The target is a bacterial MaoC-like domain-containing protein.

Target sequence: MIQAEDRKFVSLRIGEIASFERTIRADDVRAFADLSGDYSPLHMDDDYARSTQFGDRLVHGMFLGSLVSRLVGMHMPGKHALLMKESLEFKKPVRIGDTVRIEGEIMIASPSTHIIELDIRLYAENMLVATGRVHVQVRDE

Starting binder, a 63-residue minibinder: QHSQEEYRYLIDFIMDAQRKYKEKHGKQSEELEREVSKAMKMFENGEDLEDIIEMLKEFLASQ

Folding the sequences together gives this model.
């Protein structure tokens, strides 16, 4: 198990990018459904999903949102992070088997508030599938 | 004393202002951050949120 990064506010630089990848498995979708209670047939029923315009089951948008939590809480800034606000726009569907790359780029760093703003980008198979923005307080007293 | 809602409003305003400044000028401003520092001190001292926001708007209009 990896350890959360120990980034202090003063070490964080505008333009710095953190990223990771995750290949989405069917077990991940089931686990998220179990955790959240979201058993919508679009995510959980092959026959139903096959009948839609999407042609196959889709990964929950909020599961992708949870990967942003990993970016913030583990990778940048890590253990000192308090996620204050997250917004996401889902642009394209993500399917089981896709490899998703999550990127967070520091756009604003305010010493007076100890809050950073990250632009969030999610790619599946090198296509942009979601964008977002987070505000994170860095609690490194 | 200010509420959590007032704190969140001020933070959102500040982060939006800094983002817009960077978009317009290509970089984060030391002058804007000094105004933000003043705003946070005014907030901590219990000054009226509307006055703090007006001060920030006047600074931004001057940029």
């Amino acid at each position: 198990m990896i350890q959360a990064e120990d980034r202090k506010f003063v070490s964080l630089r505008i333009g710095e990018i953190a990223s990771f990848e995750r290949t989405i498995r069917a077990d991940d979708v089931r686990a998220f459904a179990d955790l959240s209670g979201d058993y919508s047939p679009l995510h959980m029923d092959d026959d139903y999903a096959r009948s839609t315009q999407f042609g196959d089951r889709l990964v929950h948008g909020m599961f992708l949102g949870s990967l942003v939590s990993r970016l913030v809480g583990m990778h940048m800034p890590g253990k000192h992070a308090l996620l204050m606000k997250e917004s996401l726009e889902f642009k394209k569907p993500v399917r089981i088997g896709d490899t998703v790359r999550i990127e967070g780029e520091i756009m604003i760093a305010s010493p007076s508030t100890h809050i950073i703003e990250l632009d969030i980008r999610l790619y599946a198979e090198n296509m942009l599938v979601a964008t977002g923005r987070v505000h994170v307080q860095v609690r490194d007293e | 004393q200010h509420s959590q809602e007032e704190y969140r409003y001020l933070i959102d305003f500040i982060m939006d202002a800094q983002r817009k400044y960077k978009e317009k000028h290509g970089k984060q401003s030391e002058e804007l951050e000094r105004e933000v520092s003043k705003a946070m001190k005014m907030f901590e001292n219990g000054e009226d949120l509307e006055d703090i926001i007006e001060m920030l708007k006047e600074f931004l209009a001057s940029q």

All structures and changes in binding described here are computed predictions, and none has been confirmed by experiment.

The first step is E33L. In the binder's second helix, E33 hydrogen-bonds to target S110 and S112, including the backbone of S112, and rests against S110 and P111. The variant is predicted to be strongly affinity-lowering. No reliable bound arrangement emerges for it. Leucine's side chain cannot accept hydrogen bonds, so the likely cause is the loss of a polar anchor on this serine-rich turn.

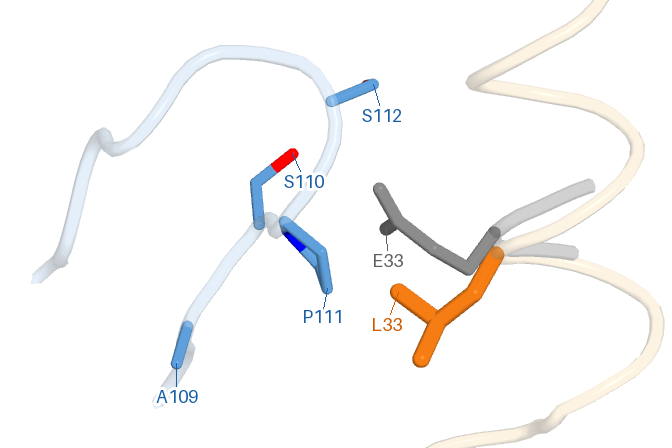
E33L beside target S110, P111 and S112, with the old side chain in gray, the new one in orange and target residues in blue. In every panel, a dashed line is a polar contact in that particular model; some don't hold up in repeat predictions, and the text doesn't count them.

K27V alters a binder loop residue that makes no stable contact with the target. Binding is expected to stay about level with the incumbent, the best design so far, which is still the starting sequence. Valine makes no stable contact either, which may explain the indifference. The substitution is not kept.

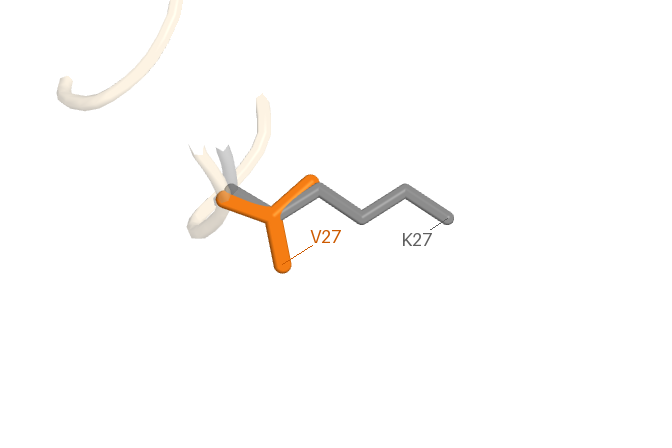
K27V, with no target residue near enough to draw.

I11F enlarges a residue in the binder's first helix that lies against target T113 and I115. In comparison with the incumbent, the variant shows a predicted loss of affinity. Phenylalanine keeps both partners and reaches target M84, but binder Y7 loses its hydrogen bond to target Q137. An added contact need not help, and the ring may be too bulky here.

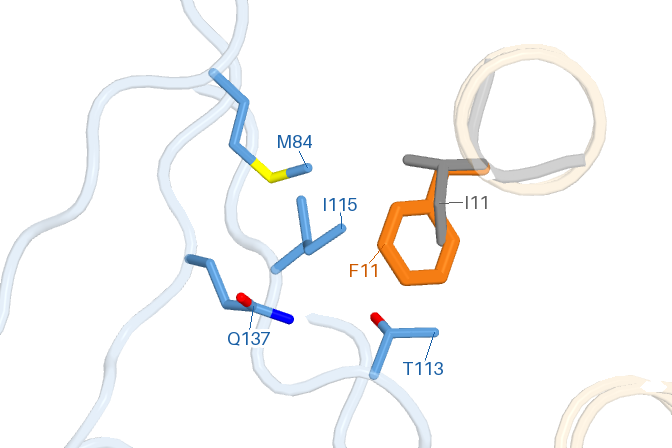
I11F with target M84, T113, I115 and Q137.

L32F falls in the second helix, where the leucine has no lasting contact with the target. The prediction places it above the incumbent, and it is carried forward. The phenylalanine also stays clear of the target, so contacts do not explain the gain. Better packing within the binder is one possibility.

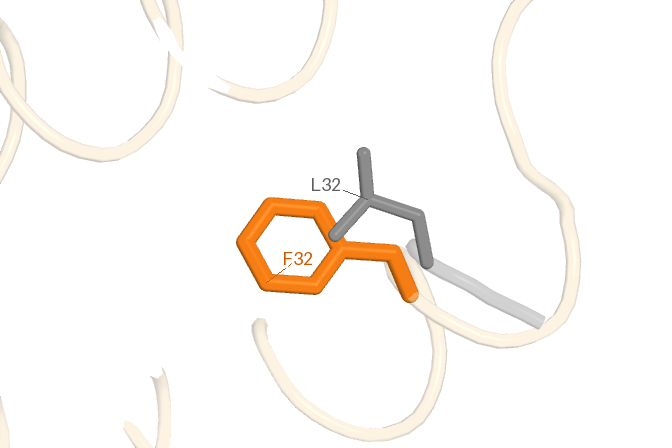
L32F, with no target residue in drawing range.

The binder is next changed by V36E, at a second-helix valine that leans on target S112. What follows for predicted binding is severe impairment. The new glutamate hydrogen-bonds to target S110 and S112, while binder E33 loses both its hydrogen bond and its packing with S110. The two carboxylates plausibly compete for the same serine and repel each other.

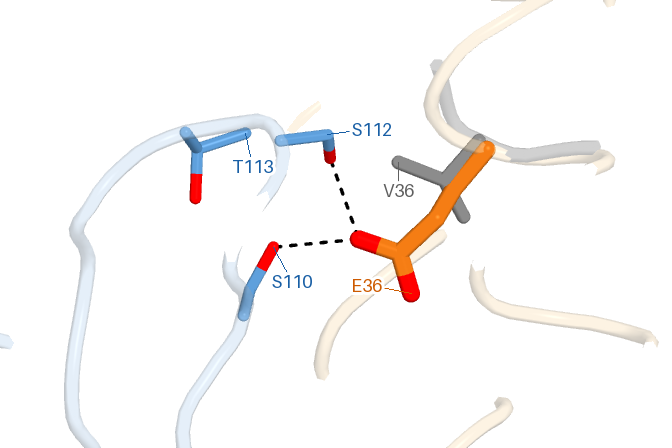
V36E with target S110, S112 and T113.

Y7H replaces a first-helix tyrosine that packs against target M84 and hydrogen-bonds to Q137. After this substitution, the binder is expected to lose affinity relative to the incumbent. Histidine holds on to neither partner. It is aromatic and polar like tyrosine, but probably too short to span the gap.

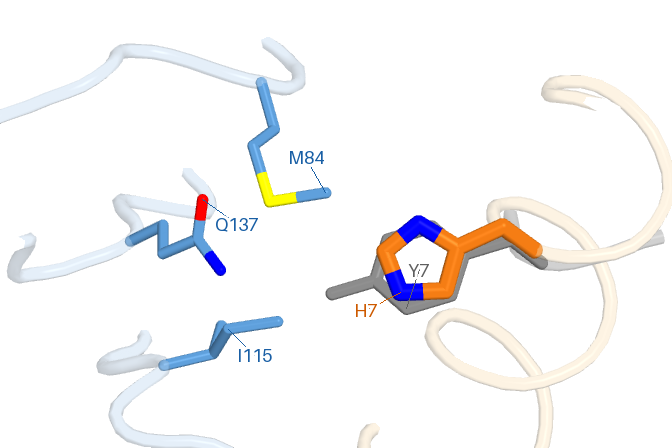
Y7H with target M84, I115 and Q137.

I11L swaps the isoleucine resting on target T113 and I115 for its isomer. The variant is predicted to be affinity-lowering. Leucine touches the same residues, although the salt bridge from binder D12 to target K85 disappears, and binder K22 gains a hydrogen bond to the backbone of target M107. Taken with I11F, this suggests that the site is sensitive to shape as well as hydrophobicity.

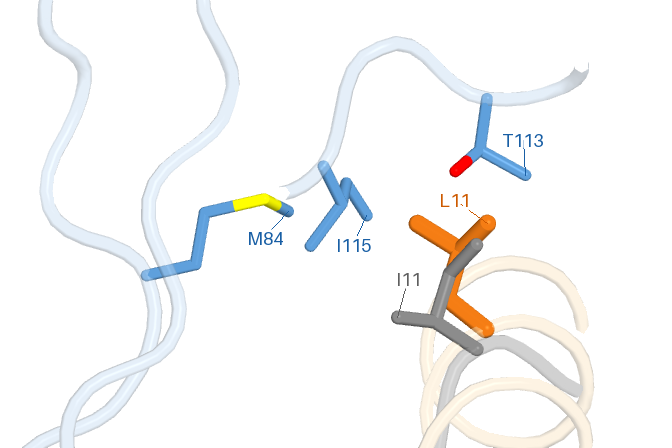
I11L with target M84, T113 and I115.

Q28L changes a binder loop glutamine that touches target I14 and hydrogen-bonds to the backbone of A109. Binding is expected to decrease relative to the incumbent. Leucine gives up both contacts and settles on target I108. Among other shifts, the bridge from binder D12 to target K85 is lost. Nonpolar packing apparently does not repay the loss of the amide's bond to the backbone.

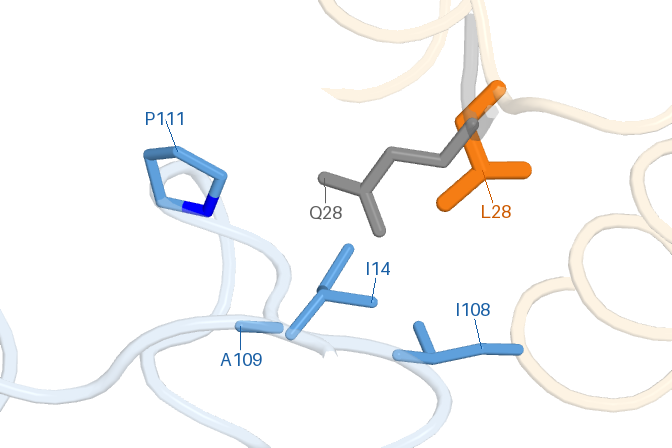
Q28L with target I14, I108, A109 and P111.

R19F removes a first-helix arginine that forms salt bridges with target E117 and D119 and lies against I108, E117 and the like-charged R133. Compared with the incumbent, the variant shows a large predicted loss of affinity. Phenylalanine retains only the contact with R133. Pairing with the acidic residues seems to be worth much more than relief from the nearby positive charge.

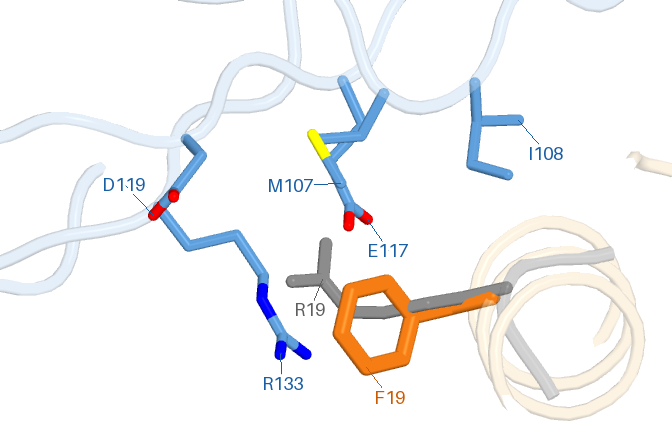
R19F with target I108, E117, D119 and R133.

Q28K returns to the glutamine that meets target I14 and the A109 backbone. The prediction puts it far below the incumbent. Lysine finds no steady partner, binder D12 loses its bridge to target K85, and binder K22 no longer packs against target M107. Both replacements at position 28 forfeit the I14 and A109 contacts, which points to a specific fit for glutamine.

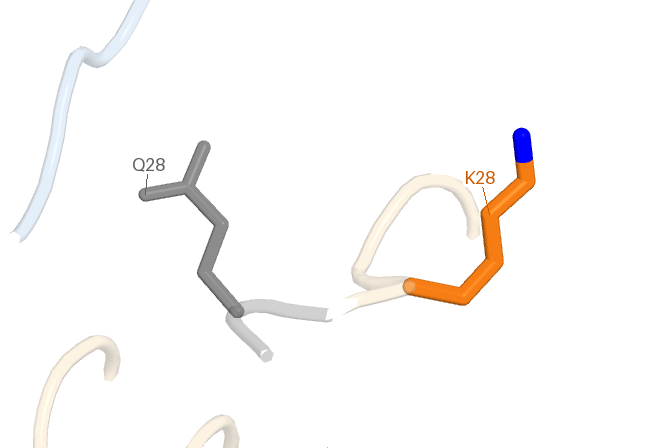
Q28K, with the old binder overlaid on the new pose and no target residue close enough to draw.

With V36L, the valine against target S112 becomes a longer nonpolar residue. The predicted consequence for binding is severe impairment. Leucine only grazes target S110 and S112, and the bridge from binder D12 to target K85 is again absent. Since both glutamate and leucine fare badly, position 36 may simply need a compact side chain.

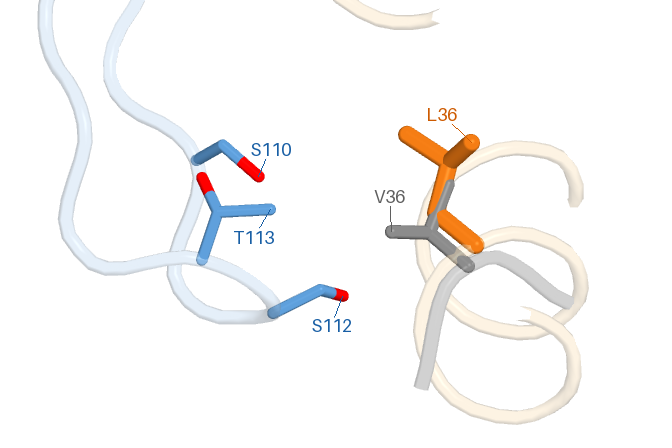
V36L with target S110, S112 and T113.

I11F is now applied to the incumbent carrying L32F, again replacing the isoleucine on target T113 and I115. The binder is expected to lose a great deal of affinity. The ring adds target M84 as before, but this time binder Y7 keeps its hydrogen bond. Loss of that bond therefore cannot be the whole explanation, and a poor fit at position 11 is the likelier common cause.

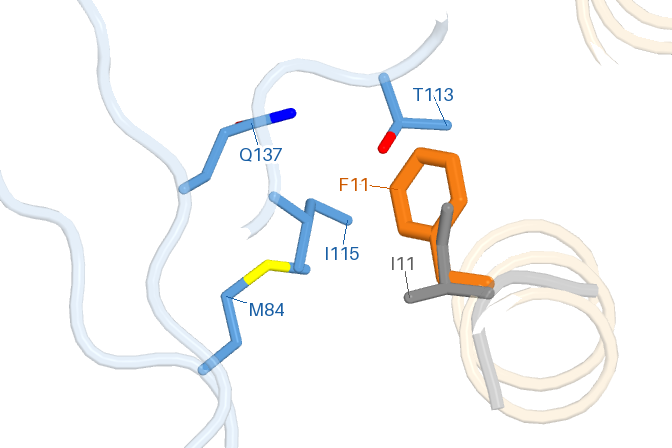
I11F in the L32F background, with target M84, T113, I115 and Q137.

Y7I+Q18A changes two first-helix residues: Y7, which contacts target M84 and Q137, and Q18, which rests on target I108. The pair is predicted to be strongly affinity-lowering. Alanine still touches I108, but isoleucine makes no stable contact. Binder R8 and I11 also lose their packing against target M84 and T113, respectively. The result with Y7H makes the missing tyrosine a suspect, though the two substitutions cannot be separated here.

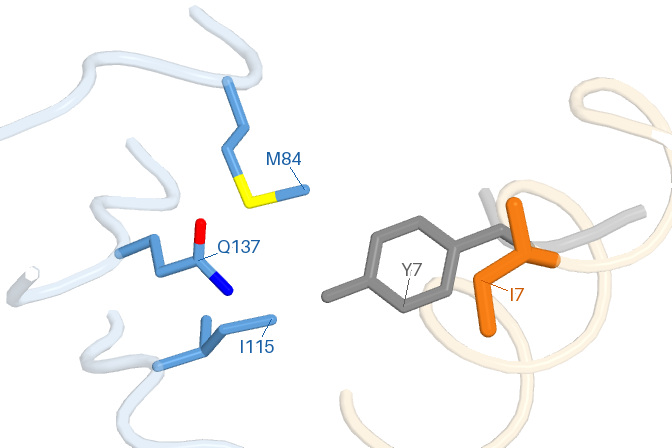
The Y7I substitution with target M84, I115 and Q137.

Q18H changes only the glutamine lying on target I108. Binding is expected to increase, and this variant becomes the incumbent. Histidine keeps the same partner, and its flat ring may cover the isoleucine better. Binder M40 gains packing against target S112, the backbone of binder S37 gains a hydrogen bond to S112, and that of E33 loses one. Binder K22 bonds to the target M107 backbone, but that bond also appears in several poorer variants and is a weak explanation.

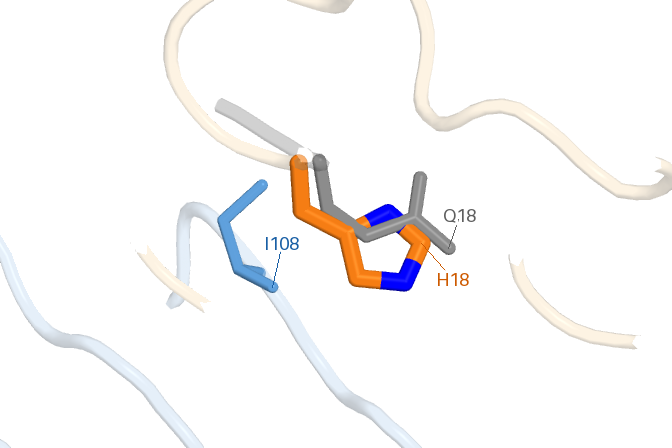
Q18H with target I108.

M15F+K27V combines a change to the first-helix methionine, which sits on target I108, I115, I116, E117 and H135, with one to the noncontacting loop lysine. Against the incumbent, the pair shows a predicted gain in affinity, and both substitutions are kept. F15 trades target I116 for S110, binder Y7 packs against target M84, and V27 has no steady partner. A rigid ring may suit this broad strand surface. K27V was about neutral earlier, which hints at M15F as the source, but M15F is not tested alone.

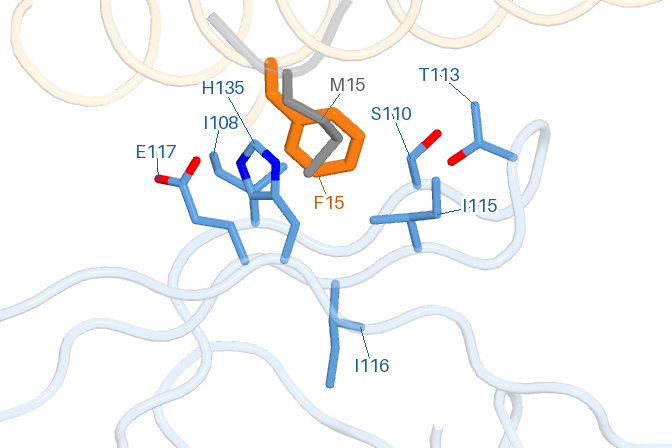
The M15F substitution with target I108, S110, I115, E117 and H135.

Q1S alters the binder's N-terminal residue, which has no consistent contact with the target. The prediction places it about level with the incumbent, and it is not adopted. Serine has no such contact either, as one would expect of a loose chain end.

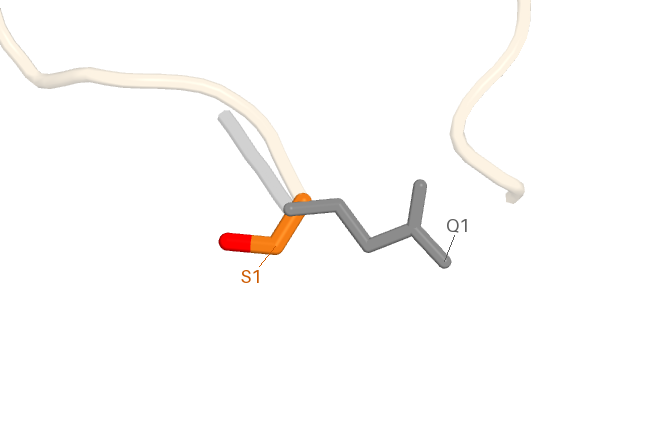
Q1S, with no target residue near enough to show.

S37G removes the side chain of a second-helix serine whose backbone hydrogen-bonds to target S112. Essentially no net effect on binding is predicted, and the incumbent stands. Glycine makes the same bond, presumably because a main-chain interaction does not require the serine hydroxyl.

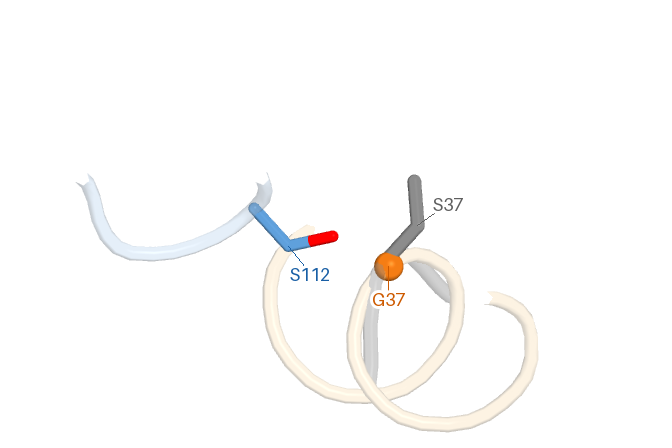
S37G with target S112.

E33S shortens the glutamate that hydrogen-bonds to target S110 and S112 and lies against P111. The binder is expected to show a large loss of affinity relative to the incumbent. Serine only brushes P111, and binder V36 and S37 lose their hold on target S112. Together with E33L, this suggests that position 33 needs both reach and hydrogen-bond acceptors, and that its neighbours depend on it.

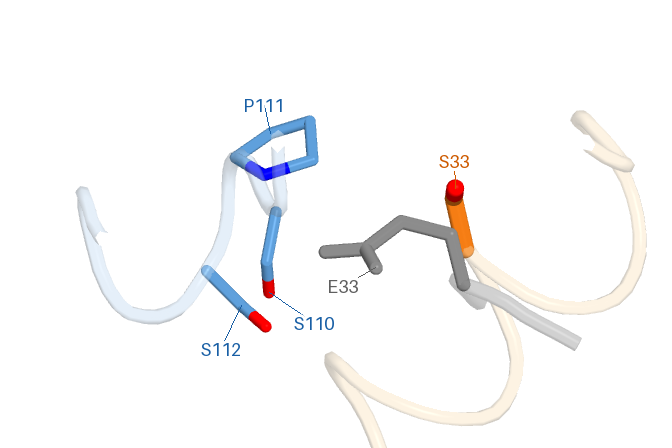
E33S with target S110, P111 and S112.

The best design overall carries M15F+Q18H+K27V+L32F. It is predicted to bind far better than the starting design, and its interface is modelled with confidence.

Final sequence: QHSQEEYRYLIDFIFDAHRKYKEKHGVQSEEFEREVSKAMKMFENGEDLEDIIEMLKEFLASQ

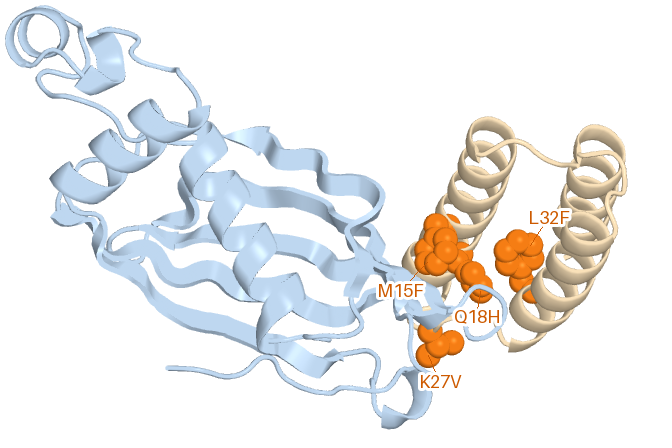
The final complex, with the target in pale blue, the binder in pale orange and the side chains that differ from the start as orange spheres.

Against this target, the predictions favor a first helix laid across the strands, with tyrosine at binder position 7 reaching target M84 and Q137, isoleucine at 11 on T113 and I115, and arginine at 19 paired with E117. The best design places rings over target I108, histidine at binder position 18 and phenylalanine at 15, the latter supported only in combination with K27V. Binder R8, D12 and K22 contact target M84, K85 and M107, respectively, but their importance is untested.

Around the target's 109–113 segment, the predictions favor glutamine at binder position 28 for the A109 backbone, glutamate at 33 for the two serines and a compact valine at 36. Phenylalanine at 32 appears to help indirectly, while positions 1, 27 and 37 tolerate the changes tried. They argue against removing the long polar side chains at 7, 19, 28 and 33, reshaping the isoleucine at 11, or putting a larger or acidic residue at 36.